The target is a bacterial molybdopterin-guanine dinucleotide biosynthesis adapter protein.

Target sequence: MAQTVRVISVVGKKDAGKTTLVVALAREFVKRGRRVSTIKHGSHPARIDTPGTDTYRHYQEGLASQVLMEFPGGRVFFERTDKSLGPLDLVRRFIAADIVLIEGFTKEPLPKIEVHRRAKHADPLYQPGAEGSERWIAILTDDPELDLPIPVFRFDDTHWLVSLANLAWEKAVEIAP

Starting minibinder sequence: MYIESVLKKIRKLFDKDGRPSDVPFSLKTEEAFEKIYNALLEFYHSLDDSDDDDFFDALVDLQIAFSDFIEE

Structure prediction before any mutation:
Amino acid sequence: MAQTVRVISVVGKKDAGKTTLVVALAREFVKRGRRVSTIKHGSHPARIDTPGTDTYRHYQEGLASQVLMEFPGGRVFFERTDKSLGPLDLVRRFIAADIVLIEGFTKEPLPKIEVHRRAKHADPLYQPGAEGSERWIAILTDDPELDLPIPVFRFDDTHWLVSLANLAWEKAVEIAP
Amino acid sequence: MYIESVLKKIRKLFDKDGRPSDVPFSLKTEEAFEKIYNALLEFYHSLDDSDDDDFFDALVDLQIAFSDFIEE
Repeated sequence: MAQTVRVISVVGKKDAGKTTLVVALAREFVKRGRRVSTIKHGSHPARIDTPGTDTYRHYQEGLASQVLMEFPGGRVFFERTDKSLGPLDLVRRFIAADIVLIEGFTKEPLPKIEVHRRAKHADPLYQPGAEGSERWIAILTDDPELDLPIPVFRFDDTHWLVSLANLAWEKAVEIAP
Repeated sequence: MYIESVLKKIRKLFDKDGRPSDVPFSLKTEEAFEKIYNALLEFYHSLDDSDDDDFFDALVDLQIAFSDFIEE
């Protein structure tokens, strides 16, 4: 019987702490014995590899469309493409996991956990009643005054990570591989 | 160990920003761990919009370590 993959996204305004929360949730799910994968949406061309390495030269100097390096404990894959894929297509094509945490892709119709920090932005992305707002599952915020019609998690709950991970697991969309 | 690395980072942050002198940084009990977390949280809430990314990250890291500690 084919197992489903759970998918949920982490969203937030610039510098709100998206990556930090993705890492925390990933570690919590790994602790629970789950295989975790992540996907990050970048809005700009990225340079990940180190200049001067063999794979950098294959990719940047040789213009290879695909570069694969196998090494003890892992592998890396770089792909040059002119076709953008949506998050679920990325999951179906590349991912074998129990749960996928997506950083970004805010406008995609995925269940979302938002991270919000009042020192960075007064208002979160979430707007009650706006189109797509039904996809917000929860918000993690340091603002004691933020009162919203969705679950609000704050740091004074010493179990907030466990509770948020439970909700993420429950509300994640399940897709067939 | 992960928890030891987290506590070392937190100690450095408190030393930099004038941490309360009575906060324990020797983890022996769940009570001591909760005192560290609550002290960090209280200090974090007292910050303005200065360089609080390190404290935000520390709160999250400590929550991870705290979750492991109390569930073991």

All structures and outcomes described here are predicted by computation, and none has been checked by experiment.

The first variant carries I64F, in the binder's third helix. The starting design, which serves as the baseline, has no reliable placement on the target, so Ile64 has no known partners. The variant is predicted to bind more weakly than the baseline. It too lacks a dependable pose, so no contact explains the cost of the larger, aromatic side chain.

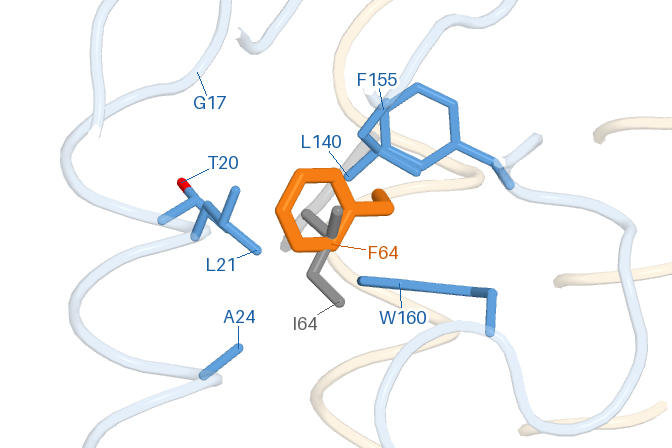
I64F near the target's Thr20, Ala24 and Trp160, with the old binder laid onto the new pose, the old side chain in gray, the new one in orange and target residues in blue. Dashes in these pictures mark polar contacts in a single prediction; the description keeps to bonds found in a majority of the models.

I70L exchanges an isoleucine with no assignable contacts, late in the same helix, for its isomer. For predicted binding, the substitution is harmful. Leucine generally suits helices better than isoleucine does, but that brings no benefit here, and the binder's position stays uncertain.

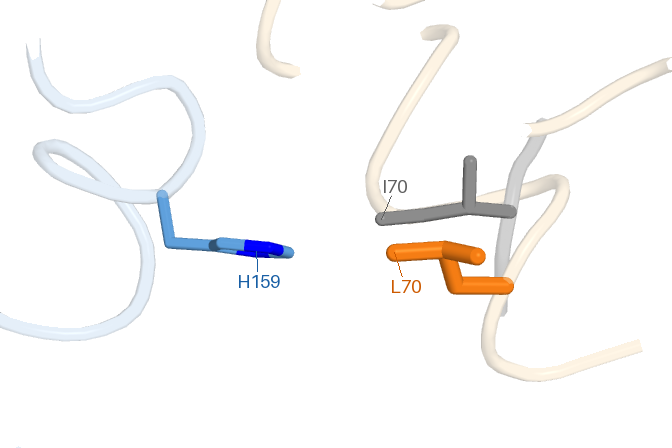
I70L beside the target's His159.

The next variant combines Y37G in the second helix with D49N and D52V in the third, all at positions without established partners. With these installed, the design is expected to be an inferior binder. No credible pose emerges. Glycine tends to destabilize helices, and the other substitutions remove negative charges, but their effects cannot be separated.

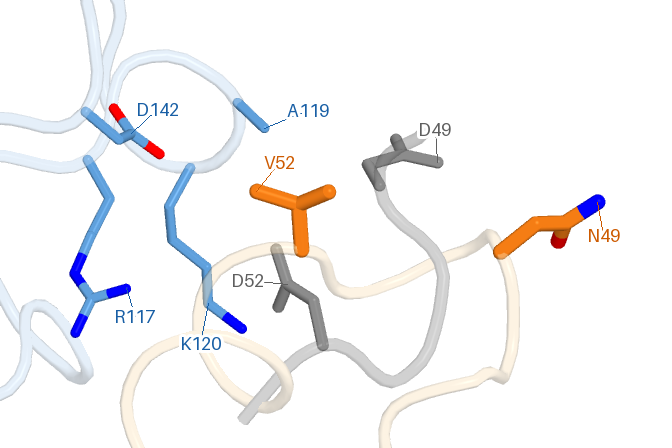
D52V and D49N near the target's Arg117, Ala119, Lys120 and Asp142.

D53E lengthens an acidic side chain in the third helix whose contacts are likewise undefined. The modeling suggests that it loosens binding relative to the baseline. Keeping the charge is apparently not enough, though the complex is too uncertain to show why.

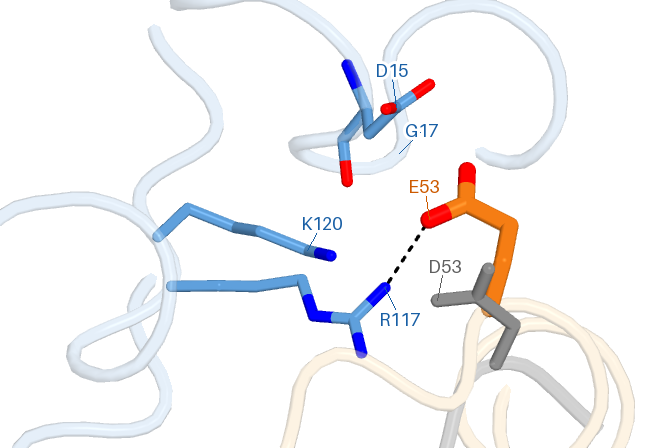
D53E with the target's Asp15, Gly17, Arg117 and Lys120.

Y44K replaces a ring in the second helix with a flexible, positive side chain, while V60L enlarges a hydrophobic residue in the third. Neither original residue has known partners. In this variant, the computed association is weaker than in the baseline. The pose is still unresolved, and either substitution could be responsible.

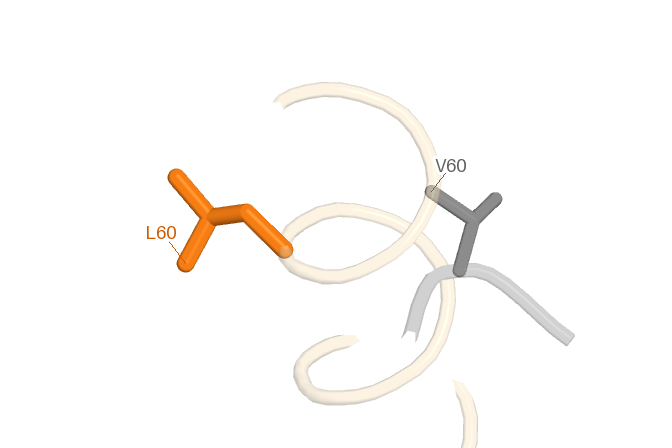
V60L, with the old binder laid onto the new pose and no target residue close enough to draw.

I64Q returns to the binder's Ile64, still unplaced on the target, with a polar amide. The substitution is predicted to hurt binding, and it yields no trustworthy pose. Since both phenylalanine and glutamine fall short, a compact aliphatic side chain may suit this position.

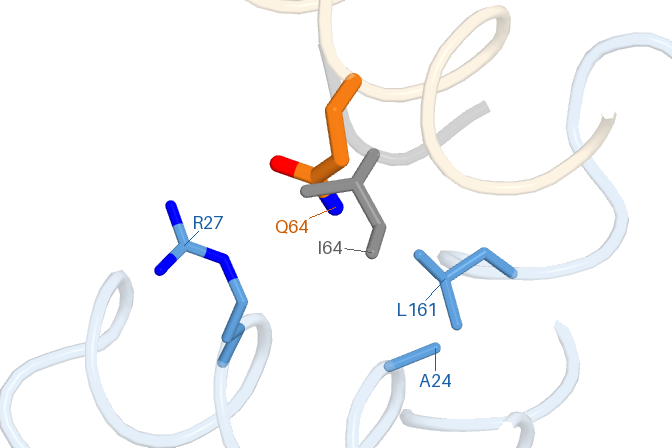
I64Q near the target's Ala24, Arg27 and Leu161.

S67A removes a hydroxyl from the third helix, and E71S removes a charge from the tail beyond it; neither position has defined contacts. With both in place, the design is expected to be a poorer binder. It again has no settled orientation, leaving the cause open.

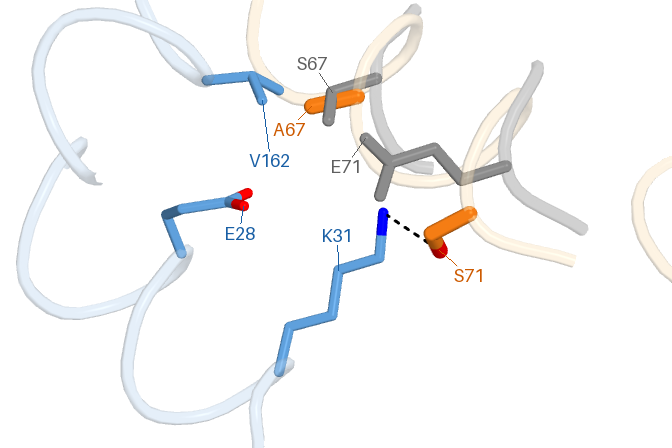
S67A and E71S near the target's Glu28, Lys31 and Val162.

N38L and A39E alter neighbors in the second helix, where Asn38 and Ala39 have no identifiable partners. The modeled complex suggests that the pair greatly tightens binding, and this variant becomes the baseline. The binder now adopts a well-defined pose. Its Leu38 rests against Thr158 in a target loop, while its Glu39 makes no lasting contact. Leucine can cover a threonine's methyl group, which makes it the more obvious contributor. However, the substitutions come together, and glutamate could help indirectly.

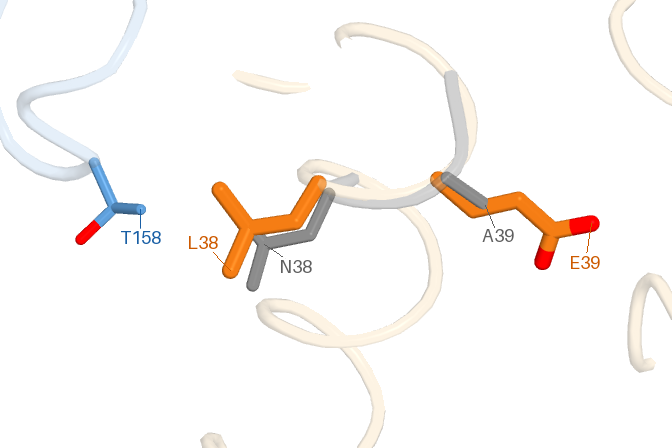
N38L and A39E with the target's Thr158.

Q63F and F66S both change the third helix. In the new baseline, the binder's Gln63 hydrogen-bonds to the backbone of target Thr158 and Leu161 and lies against Trp160 and Leu161. Its Phe66 contacts the target's Thr158 and His159. The variant is predicted to bind far more weakly, and the defined pose disappears. Phenylalanine cannot supply the amide's hydrogen bonds, and serine offers little of a ring's surface, so either loss could loosen the hold on this stretch of the target.

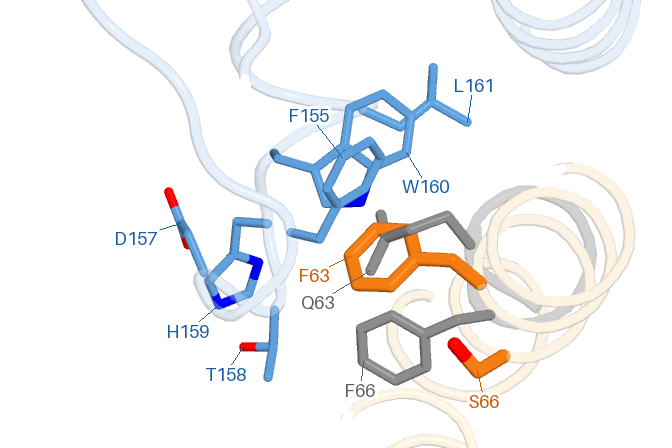
Q63F and F66S beside the target's Thr158, His159, Trp160 and Leu161.

Y37F, D52N and D57H come next. The binder's Tyr37 hydrogen-bonds to the target's Phe155 backbone and Trp160, and presses against Phe155 and Thr158. Binder Asp52 grazes target Arg117, and binder Asp57 hydrogen-bonds to target Thr20. For predicted binding, the combination is very harmful, leaving no reliable pose. Phenylalanine keeps the tyrosine's ring but lacks its hydrogen-bonding hydroxyl, a plausible cause, although the loss of the two negative charges may also matter.

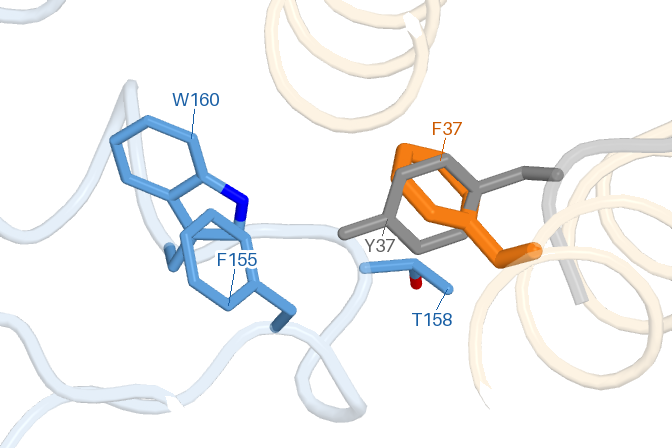
Y37F with the target's Phe155, Thr158 and Trp160.

Y2F, D52Y and Q63W each introduce an aromatic side chain. Tyr2, in the binder's first helix, leans on target Arg27. Binder Asp52 only brushes target Arg117, while binder Gln63 bonds to the backbone of target Thr158 and Leu161. With these installed, the design is expected to be a much inferior binder, and its placement becomes uncertain. Both variants with a ring at position 63 fare badly, consistent with a need for a slender polar group, but neither isolates that substitution.

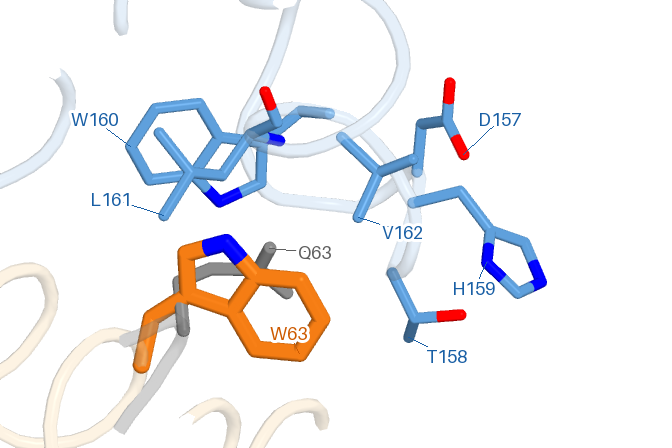
Q63W beside the target's Thr158, His159, Trp160 and Leu161.

D52Q on its own replaces the binder aspartate that skims target Arg117 with a longer, neutral amide. The modeled complex suggests that it tightens binding, and it is carried into the baseline. Gln52 makes only glancing contact with the target's Arg117 and Ala119. Elsewhere, binder Phe33 gains contact with target Thr158, and binder His45 with target Asp142. The benefit may therefore come from a small change in how the binder sits. Valine, asparagine and tyrosine appear here only alongside other substitutions, so their individual merits are unknown.

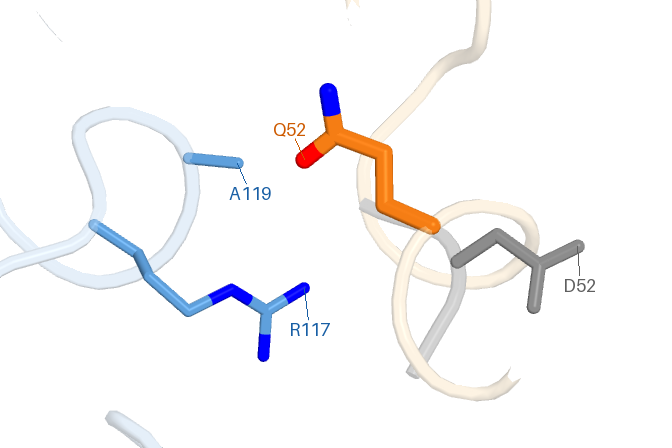
D52Q near the target's Arg117 and Ala119.

Y2N, E30D and Y37E change the first two helices. Binder Tyr2 now just reaches target Arg27, and binder Glu30 hydrogen-bonds to target His159. Binder Tyr37 combines packing and hydrogen bonding at the target's Phe155, Thr158 and Trp160. In this variant, the computed association is far weaker than in the baseline.

Asn2 and Asp30 hold no stable target contacts, and Glu37 only skirts the target's Phe155, Asp156, Asp157 and Trp160. The binder's Phe33, Glu34 and Leu38 all leave target Thr158, and a new salt bridge from binder Asp68 to target Lys31 does not compensate. Placing a carboxylate where a ring sat, beside the target's aspartates, may push the second helix away, though the other substitutions could share the blame.

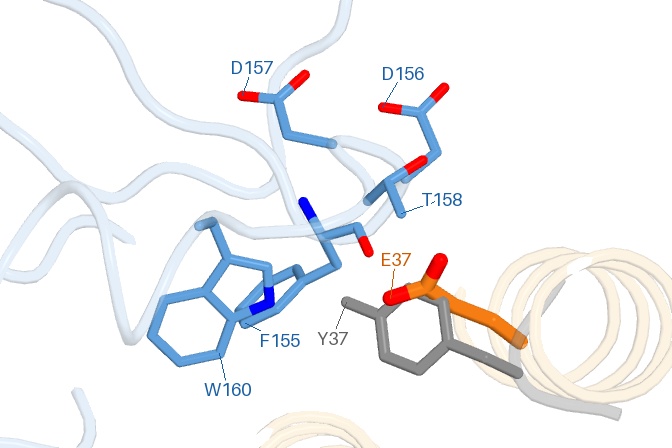
Y37E near the target's Phe155, Asp156, Asp157 and Trp160.

V60Q alters the third helix where the binder's Val60 nestles against target Thr20 and Trp160. For predicted binding, it is severely detrimental, and no convincing pose remains. A longer, polar side chain probably fits poorly against this largely nonpolar patch. The earlier leucine variant, though it also changes position 44, gives no sign that extra bulk helps.

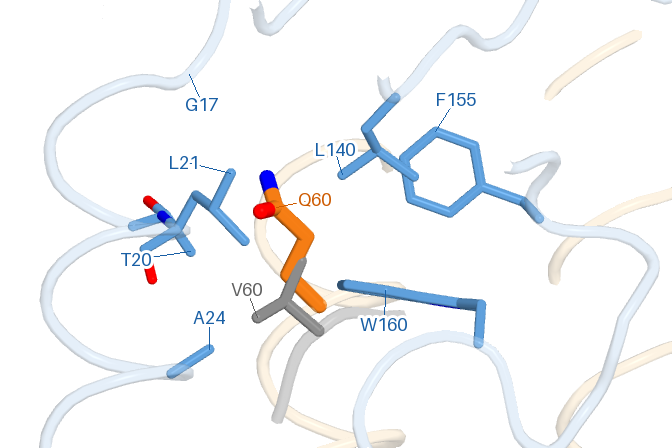
V60Q with the target's Thr20, Leu21, Ala24, Phe155 and Trp160.

Y2F, now alone, removes the hydroxyl from the binder tyrosine that lightly touches target Arg27. With it installed, the design is expected to be a far poorer binder. Phe2 has no persistent target contact. Binder Asp68 also loses its salt bridge to target Arg27, and binder Phe33 separates from target Thr158. The hydroxyl may help organize the region around the arginine, but so light a contact does not readily explain so large an effect. This substitution might also account for much of the loss in the earlier variant containing Q63W.

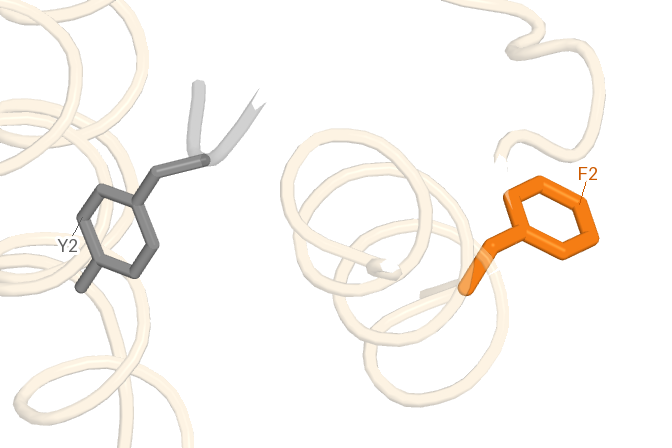
Y2F, with the old binder laid onto the new pose and no target residue close enough to draw.

G18T, D57E and E71S are spread across the binder. Gly18 lies in a loop with no regular target contact, Asp57 hydrogen-bonds to target Thr20, and Glu71 grazes target Lys31. The modeled complex suggests that together they tighten binding, and all are retained. Thr18 still has no steady partner, Glu57 trades the hydrogen bond for a light touch on Thr20, and Ser71 still only brushes Lys31. Elsewhere, binder Glu34 gains a hydrogen bond to target Thr158, and binder Tyr44 settles against target Phe155. The gain appears indirect and cannot be assigned to one substitution. E71S, earlier part of an unfavorable pair, is at least tolerated in this setting.

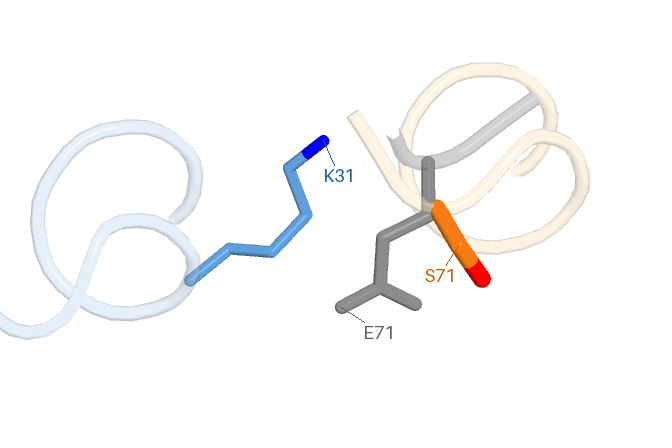
E71S beside the target's Lys31.

This variant is the best overall, with far stronger predicted binding than the starting design. It carries G18T, N38L, A39E, D52Q, D57E and E71S.

Final sequence: MYIESVLKKIRKLFDKDTRPSDVPFSLKTEEAFEKIYLELLEFYHSLDDSDQDDFFEALVDLQIAFSDFISE

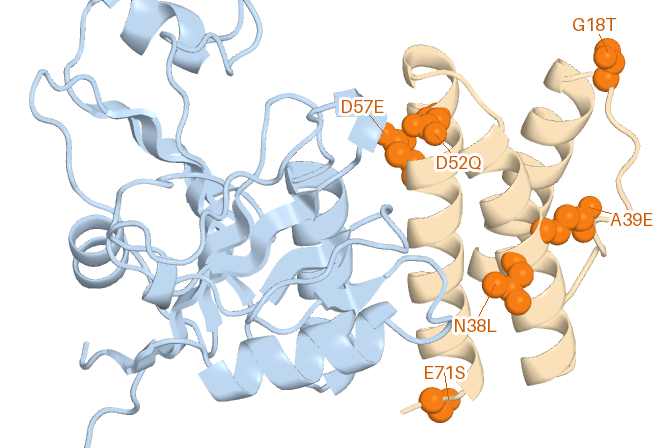
The whole final complex, with the target in pale blue, the binder in pale orange and side chains that differ from the start as orange spheres.

The predictions favor a binder whose second and third helices grip the target from Phe155 to Leu161, pairing nonpolar packing with hydrogen bonds to the target's backbone. The binder's Tyr37 and Gln63 do both. Its Phe33, Glu34 and Leu38 surround target Thr158, its Leu41 and Tyr44 cover target Phe155, and its Glu30 and Phe66 meet target His159. Along the target helix bearing Thr20 and Ala24, the models favor hydrophobic binder residues: aromatic Phe56 and compact Val60 and Ile64.

The edges call for polar and acidic side chains. On one side, binder Asp53 pairs with target Arg117 and Lys120, and binder Asp49 with Lys120. Binder Tyr44 and His45 add hydrogen bonds nearby, and glutamine is preferred to aspartate at binder position 52. On the other side, binder Asp68 and Tyr2 engage target Arg27, while binder Ser67 hydrogen-bonds to target Glu28 and Lys31.

The clearest things to avoid in the binder are glutamine at position 60 and loss of the Tyr2 hydroxyl, each predicted to be very costly alone. Replacing Tyr37 or putting a ring at position 63 also looks unfavorable, though that evidence comes only from combined substitutions.